Designing a nanobody against a bacterial TonB C-terminal domain-containing protein

Target sequence: MFSDARYDAAYLHNPEPPYPPMSKKMRETGRVTLRVFVLASGSAGKVEIKNSSGFARLDESARTTVLEKWRFVPARRGNENVDAWVNLSVSFNLRS

Starting nanobody, numbered sequentially along the chain: EVQLVESGGGLVQAGGSLRLSCVASGIDVEDNVIAWYRQPPGNERDWVATIVGDVIIYADSVKGRFTVSRDNAKNTLYLQMNSLEPEDTATYYCWDYDSKIWGQGTLVTVSS

Structure prediction before any mutation:
Amino acid sequence: MFSDARYDAAYLHNPEPPYPPMSKKMRETGRVTLRVFVLASGSAGKVEIKNSSGFARLDESARTTVLEKWRFVPARRGNENVDAWVNLSVSFNLRS
Amino acid sequence: EVQLVESGGGLVQAGGSLRLSCVASGIDVEDNVIAWYRQPPGNERDWVATIVGDVIIYADSVKGRFTVSRDNAKNTLYLQMNSLEPEDTATYYCWDYDSKIWGQGTLVTVSS
Repeated sequence: MFSDARYDAAYLHNPEPPYPPMSKKMRETGRVTLRVFVLASGSAGKVEIKNSSGFARLDESARTTVLEKWRFVPARRGNENVDAWVNLSVSFNLRS
Repeated sequence: EVQLVESGGGLVQAGGSLRLSCVASGIDVEDNVIAWYRQPPGNERDWVATIVGDVIIYADSVKGRFTVSRDNAKNTLYLQMNSLEPEDTATYYCWDYDSKIWGQGTLVTVSS
């Protein structure tokens, strides 16, 4: 019995990656898809850019925030937490 | 019916320690997502920590000073609070995510 890692539950209190100030000034927007190696402990062990937003500042804000600040419910095999990869996306949008 | 009962609060001097308990009934603490919150006098409730399975997540303000543990046989969660500061003065609650049930709270007062 296997279940995937989870990241989107409100009780995890995962912070949104900060919108970089220069990206706001330059009006950069987009979506970053990350490939995250979630450890059995619930921490991110590795975070890789799978699909770039098109802007390095946005990509790096997403990557570092997930690596350093996010917590996960780890994947499980039976009753054991296991390391596993998961994909997730972060969107940076501007609205007036 | 789901019931959460906190205990262990009291008056303690700054730098001191307390251990709070949250005894659950109607749910199993090992199977549910349970959190500690606190409400400072005159303020809104602030999140302190969450336990989900074997994963424990802390608010930055308490990280390194507070520790959550679980005793499944007693169906009890603990909050060990060390290096207490006056800013930690609050009523402490445990909360079950699925049932949306709060405990009645236990008051912690940290004097300078």

Every structure and binding outcome described here comes from computational prediction, not from measurement.

Variant 1. Are the binder mutations Asp54→Ser, Val55→Met and Tyr97→Ser predicted to give better affinity than the working design (the best so far, here the starting nanobody)? Result: No, poorer predicted affinity. In the starting binder's CDR2, Asp54 grazes target Asn81 and Val55 rests on target Pro74, while Tyr97 in CDR3 lies against target Tyr11. The variant has no reliable binding pose. Losing an aromatic ring or swapping compact valine for flexible methionine could be responsible, but the effects cannot be separated.

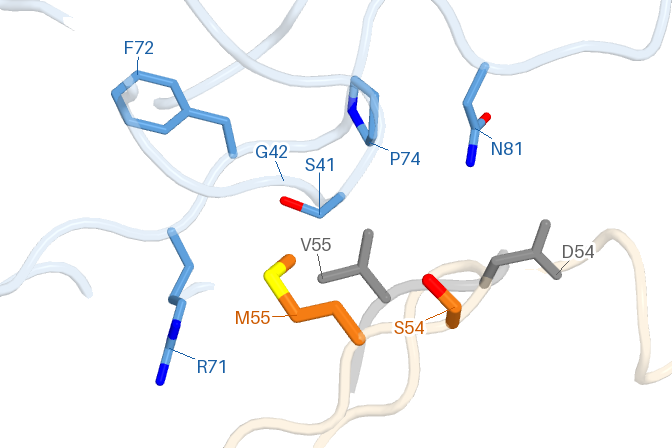
Val55→Met and Asp54→Ser near target Pro74 and Asn81, with old side chains in gray, new ones in orange and target residues in blue. In every panel, a dashed line is a polar contact in that particular model; some don't hold up in repeat predictions, and the text doesn't count them.

Variant 2. Does Gly53→Asn leave the binder's predicted affinity unchanged? Result: No, predicted affinity increases greatly. Gly53 in CDR2 has no side chain and no stable contact. Asn53 packs against target Val73 and Arg76, hydrogen-bonds to Arg76 and uses its backbone to bond with target Asn81. Binder Val55 also gains contact with target Gly42. A small amide seems well suited to this partly polar surface, and replacing glycine may also steady the loop. This becomes the working design.

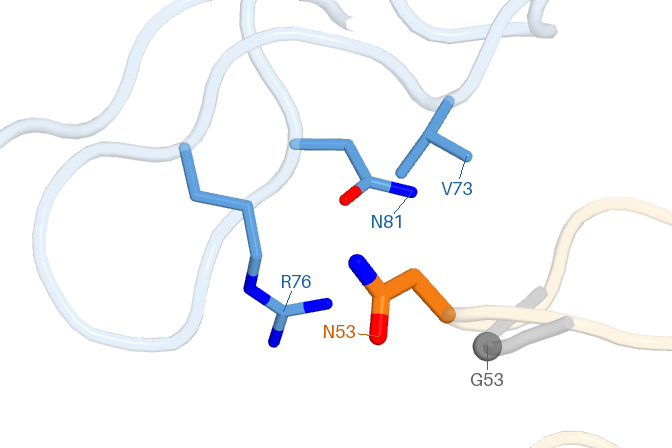
Gly53→Asn with target Val73, Arg76 and Asn81.

Variant 3. Is the Val55→Leu variant predicted to bind more tightly than the working design? Result: No, much less tightly. Binder Val55 sits against target Ser41, Gly42 and Pro74, whereas with leucine the model cannot place the binder convincingly. Both side chains are hydrophobic, so shape is the likely problem: leucine branches farther from the backbone and may fit this surface poorly.

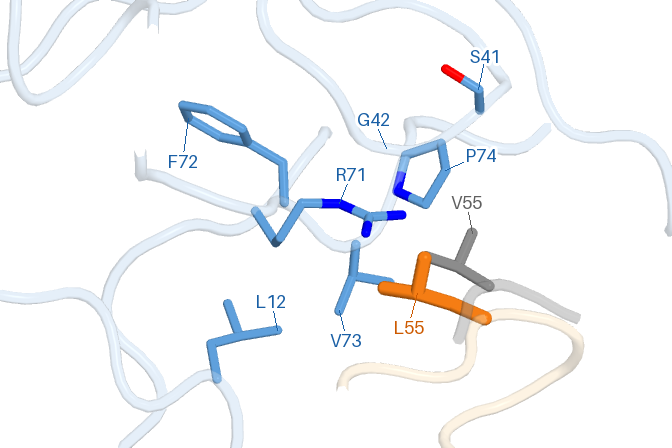
Val55→Leu with target Ser41, Gly42 and Pro74.

Variant 4. Is Asp54→Asn expected to increase the binder's affinity? Result: No; a decrease is expected. Binder Asp54 only brushes target Asn81, and Asn54 makes no lasting contact. So small a contact change hardly explains the result. The mutation removes a negative charge while keeping the size, so the charge may matter indirectly.

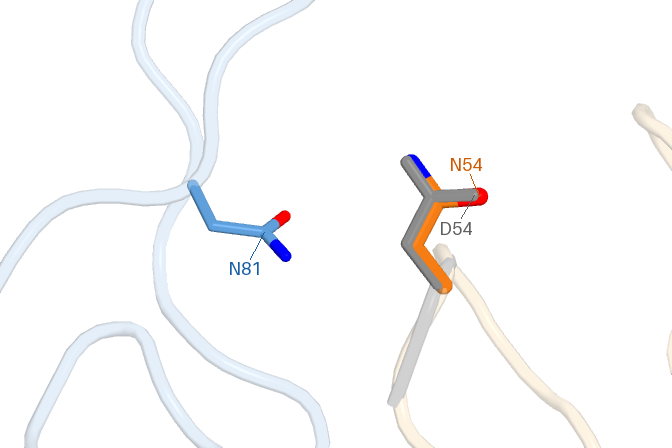
Asp54→Asn with target Asn81.

Variant 5. How do Thr50→Val and Ile57→Pro affect predicted recognition of the target? Result: Recognition is predicted to suffer badly. In CDR2, binder Thr50 packs against target Tyr11 and hydrogen-bonds to its backbone. Valine, lacking the hydroxyl, keeps only the packing. Binder Ile57 touches target Leu12 and Arg71, but proline reaches only Arg71. That arginine gains a hydrogen bond from the backbone of binder Tyr58 and a salt bridge with binder Asp60, which evidently do not compensate. Either mutation could be at fault.

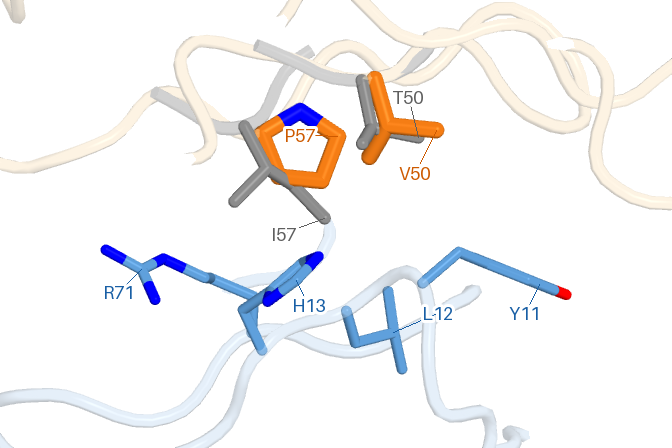
Ile57→Pro and Thr50→Val with target Tyr11, Leu12 and Arg71.

Variant 6. Good or bad for predicted binding: Asn53→Gln, Val55→Asp and Tyr97→Ile? Result: Very bad, by prediction. The binder's original residues engage target Val73, Arg76 and Asn81 (Asn53), the Pro74 patch (Val55) and Tyr11 (Tyr97). No dependable pose survives. The longer glutamine may misplace its amide, and aspartate puts a charge where a nonpolar side chain sat, but no single cause is isolated.

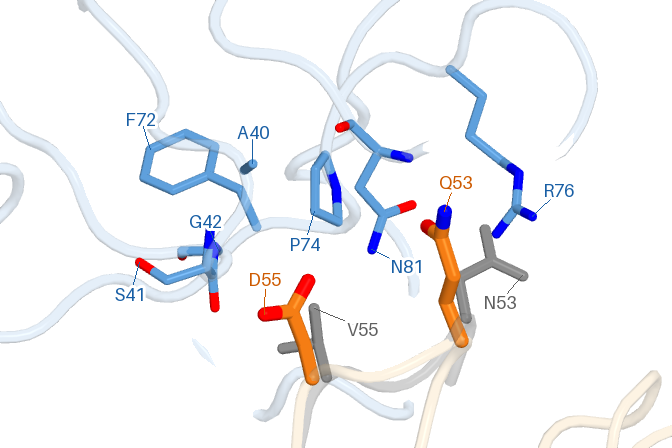
Asn53→Gln and Val55→Asp, overlaid on the earlier design's pose, with target Pro74, Arg76 and Asn81.

Variant 7. Do Ile57→Asp and Tyr97→Phe give better predicted affinity than the working design has? Result: No, far poorer predicted affinity. The binder's position becomes uncertain. Phenylalanine retains the ring that binder Tyr97 sets against target Tyr11, whereas aspartate removes the hydrophobic bulk that binder Ile57 offers target Leu12 and Arg71. Aspartate is therefore the likelier culprit, despite its opposite charge to arginine, though it is not tested alone.

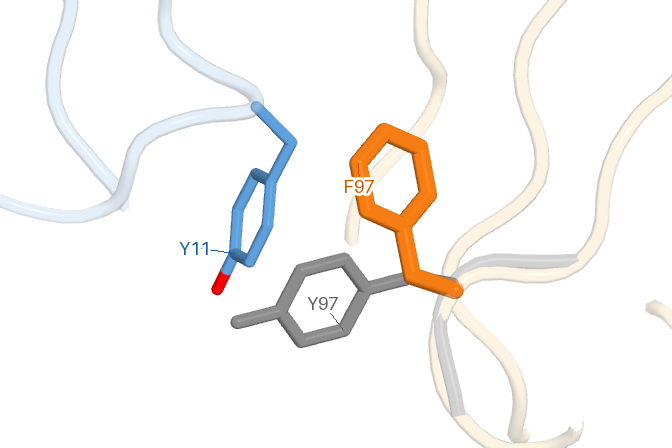
Tyr97→Phe, overlaid on the earlier design's pose, with target Tyr11.

Variant 8. Do Val52→Ala and Ile57→Val leave predicted affinity intact? Result: No, predicted affinity drops sharply. Binder Val52 in CDR2 spans target Tyr11 and Val73, and binder Ile57 meets target Leu12 and Arg71. With both shortened, no credible complex emerges. The smaller side chains plausibly leave gaps in the packing.

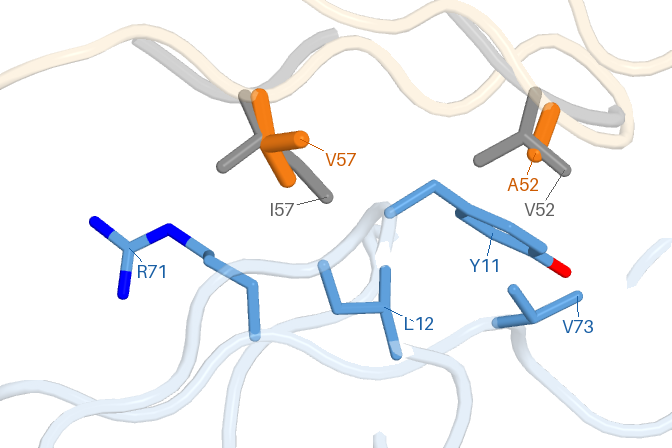
Ile57→Val and Val52→Ala with target Tyr11, Leu12, Arg71 and Val73.

Variant 9. Does the variant with Thr50→Ser, Val55→Ala and Ile56→Glu bind more tightly in the model? Result: No, it is predicted to bind far less tightly. In the working design's CDR2, Thr50 holds target Tyr11, Val55 covers the Pro74 patch, and the backbone of Ile56 hydrogen-bonds to target Arg71. The variant finds no settled pose. Serine keeps a hydroxyl, but it and alanine both offer less packing surface, while glutamate adds charge. Any of these may contribute.

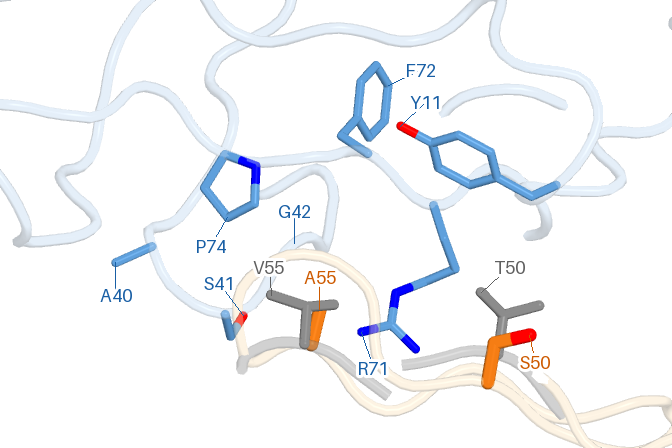
Val55→Ala and Thr50→Ser, overlaid on the earlier design's pose, with target Tyr11, Gly42 and Pro74.

Variant 10. Are Val33→Thr, Thr50→Glu and Ile56→Asn expected to increase affinity? Result: No; a large decrease is expected. Binder Val33 in CDR1 and Thr50 both press on target Tyr11, while binder Ile56 bonds to target Arg71 through its backbone. The model gives no trustworthy pose for the variant. A long, charged glutamate seems a poor substitute for threonine beside Tyr11, although the other mutations may share the blame.

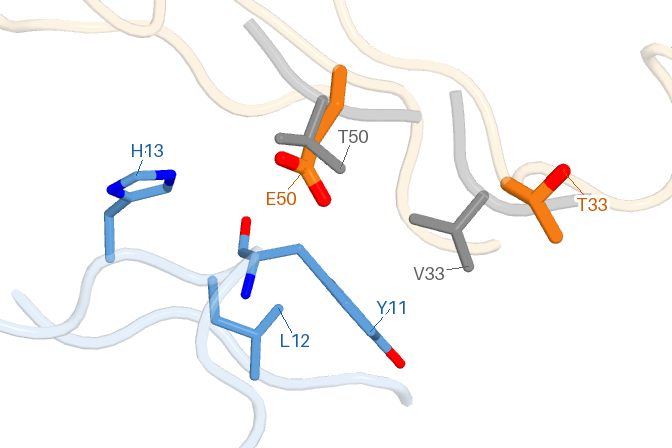
Thr50→Glu and Val33→Thr, overlaid on the earlier design's pose, with target Tyr11, Leu12 and His13.

Variant 11. What does Val52→Thr do to predicted recognition? Result: Predicted recognition suffers greatly. Binder Val52 lies against target Tyr11 and Val73, and with threonine the pose is no longer well defined. Threonine has almost the same shape, with a hydroxyl replacing a methyl, which suggests that this site needs a nonpolar side chain.

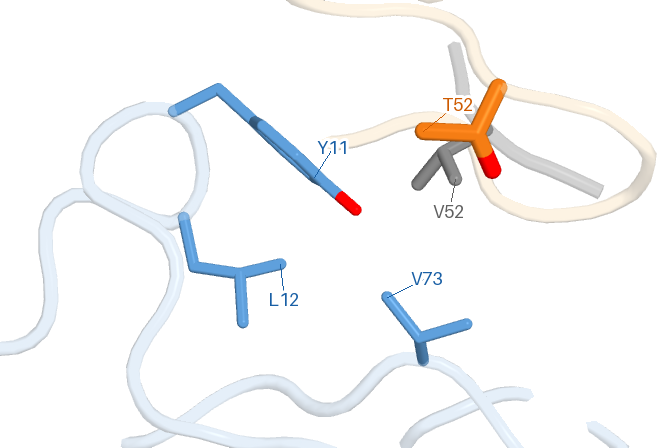
Val52→Thr with target Tyr11, Leu12 and Val73.

Variant 12. Good or bad for predicted binding: Val33→Thr with Val55→Arg? Result: Very bad in the prediction. The binder's valines contact target Tyr11 and the Ser41, Gly42 and Pro74 patch, respectively. Their replacements yield no convincing pose. Long, charged arginine probably suits a site that rejects leucine poorly, but the threonine's share is unknown.

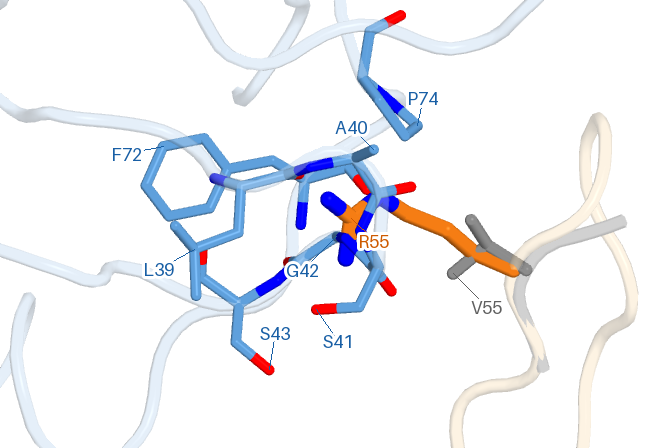
Val55→Arg, overlaid on the earlier design's pose, with target Ser41, Gly42 and Pro74.

Variant 13. Is Val52→Asp predicted to give better affinity than the working design has? Result: No, much poorer predicted affinity. Replacing the binder valine that meets target Tyr11 and Val73 again leaves the complex unresolved. Burying a carboxylate against nonpolar groups is costly, and the result agrees with the threonine variant in pointing to a hydrophobic site.

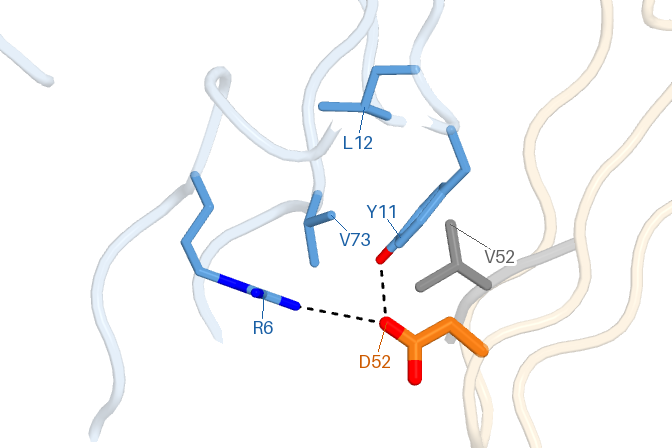
Val52→Asp with target Tyr11, Leu12 and Val73.

Variant 14. Do Asp54→Leu, Val55→Thr and Ile56→Trp preserve predicted affinity? Result: No, predicted affinity falls steeply. Binder Leu54 goes beyond aspartate's faint contact, packing against target Glu80 and bonding through its backbone to target Asn81, but binder Asn53 loses its own bond to Asn81. Binder Thr55 keeps target Pro74 while losing Ser41 and Gly42. Binder Trp56 has no steady contact, so the backbone bond to target Arg71 disappears. The new contacts seem to come at the expense of more useful ones.

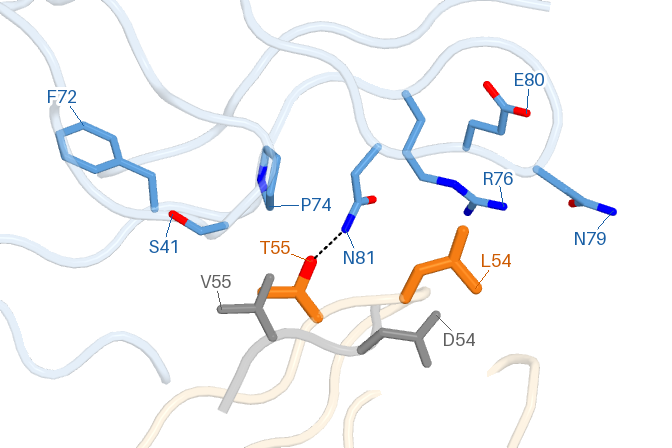
Val55→Thr and Asp54→Leu with target Ser41, Pro74, Glu80 and Asn81.

Variant 15. Is the variant with Asp28→Ile and Ile57→Trp predicted to bind more tightly? Result: Yes, more tightly. Binder position 28 in CDR1 has no stable contact before or after. Binder Trp57 gives up isoleucine's contact with target Leu12, keeps Arg71, reaches Gly42 and Ser43, and hydrogen-bonds to the backbone of Phe72. In the binder framework, Tyr37 now packs against and hydrogen-bonds to target His13, and Trp47 meets target Arg71. Binder Asn53 loses its hydrogen bond to target Arg76, and binder Val55 its contact with Gly42. Tryptophan's broad ring and NH donor plausibly explain the gain, though it is not tested alone. Both mutations enter the working design.

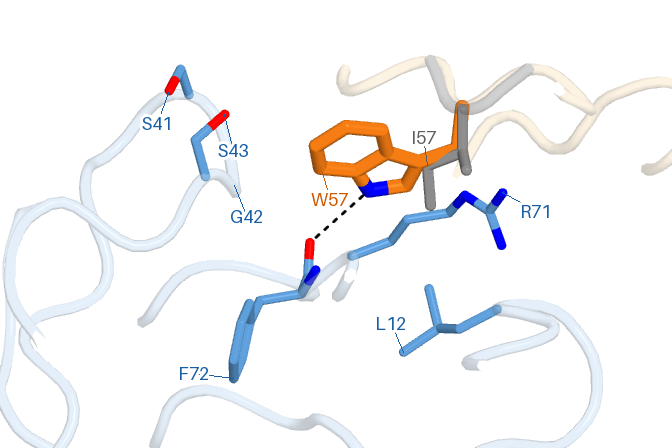
Ile57→Trp with target Gly42, Ser43, Arg71 and Phe72.

Variant 16. Are Val33→Ala, Val55→Ile and Tyr97→Asp expected to increase affinity? Result: Yes, an increase is expected. Binder Ala33 and Asp97 still touch target Tyr11, and binder Ile55 keeps valine's contacts with target Ser41 and Pro74. Binder Trp95 in CDR3 now packs against Tyr11 too, while a salt bridge between binder Asp60 and target Arg71 is lost. The smaller residues may make room for Trp95, and isoleucine, unlike leucine, retains valine's branch next to the backbone. Credit cannot be divided, and all three mutations join the working design.

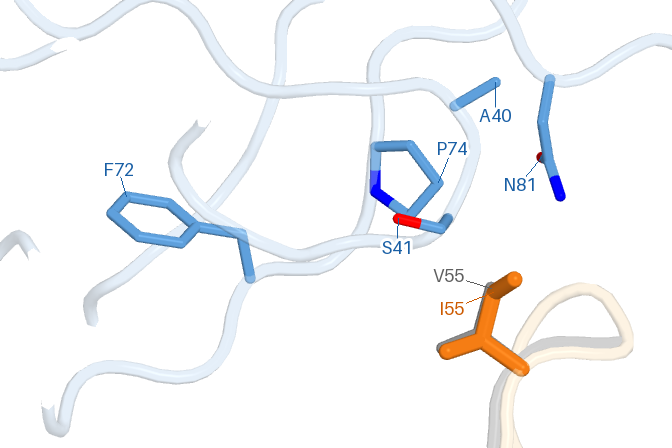
Val55→Ile with target Ser41 and Pro74.

Variant 17. How is recognition predicted to change with Ala33→Pro, Trp57→Tyr and Tyr58→Arg? Result: Recognition is predicted to suffer severely. Binder Pro33 still touches target Tyr11, but binder Trp95 no longer does. Binder Tyr57 keeps the contact with target Arg71 and the bond to the Phe72 backbone, trading Gly42 for Leu12 and Phe72 packing. Binder position 58 only skims Arg71 either way, although arginine brings a like charge near it. The lost Trp95 contact or repulsion may contribute, but the contacts do not fully explain so large a drop.

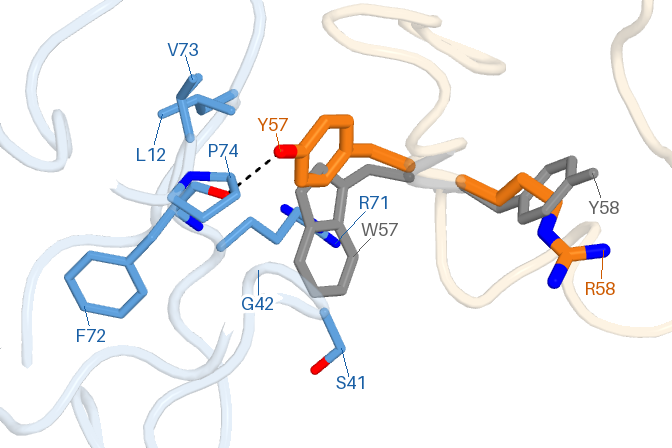
Trp57→Tyr and Tyr58→Arg with target Leu12, Gly42, Arg71 and Phe72.

Variant 18. Good or bad for predicted binding: Ala33→Leu, Asn53→Ile and Ile55→Asn? Result: Very bad, according to the model. In the working design, Ala33 touches target Tyr11, Asn53 engages target Val73, Arg76 and Asn81, and Ile55 covers target Ser41 and Pro74. The variant cannot be placed with confidence. Leucine may crowd Tyr11, and swapping polar and nonpolar character at positions 53 and 55 may mismatch both sites.

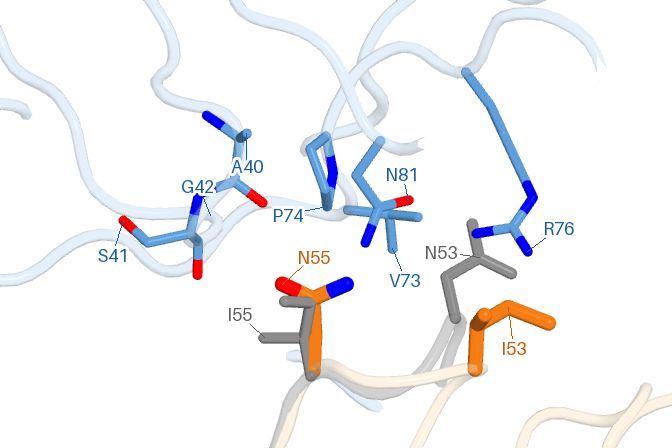
Asn53→Ile and Ile55→Asn, overlaid on the earlier design's pose, with target Ser41, Val73, Pro74, Arg76 and Asn81.

The best design overall is variant 16, which has a confidently modelled interface and is predicted to bind far better than the start. It carries Asp28→Ile, Val33→Ala, Gly53→Asn, Val55→Ile, Ile57→Trp and Tyr97→Asp.

Final sequence: EVQLVESGGGLVQAGGSLRLSCVASGIIVEDNAIAWYRQPPGNERDWVATIVNDIIWYADSVKGRFTVSRDNAKNTLYLQMNSLEPEDTATYYCWDDDSKIWGQGTLVTVSS

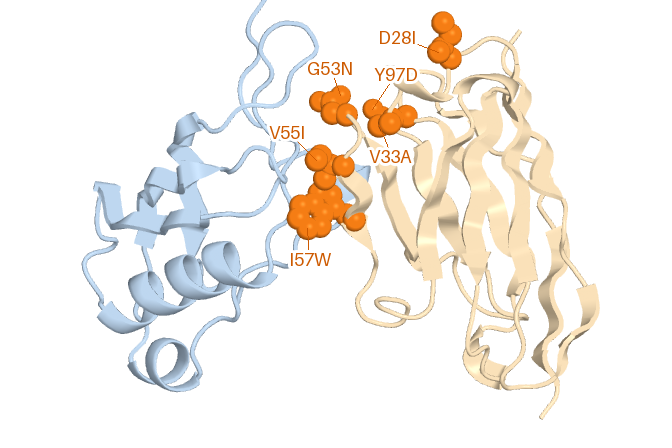
The final complex, with the target in pale blue, the binder in pale orange and side chains that differ from the start as orange spheres.

The predictions favor a binder that surrounds target Tyr11 and lays CDR2 along the neighboring loops. Around Tyr11, they favor binder Thr50 for its hydrogen bond to the target backbone and nonpolar Val52, which also meets target Val73. Binder Ala33, Trp95 and Asp97 complete that cluster, so position 97 need not be aromatic. Framework Tyr37 and Trp47 cover target His13.

Elsewhere in CDR2, the predictions favor the small amide of Asn53 against target Val73, Arg76 and Asn81, the clearest individual gain. They prefer valine or isoleucine at binder position 55, against target Ser41 and Pro74, and tryptophan at 57, lying on target Gly42 and Arg71 and bonding to the Phe72 backbone.

Single mutations argue against polar or charged residues at binder position 52, leucine at 55 and asparagine in place of Asp54. With less certainty, since the evidence comes from combined mutations, the predictions also disfavor replacing Thr50 or Ile56, putting charge at 55 and shrinking the side chain at 57.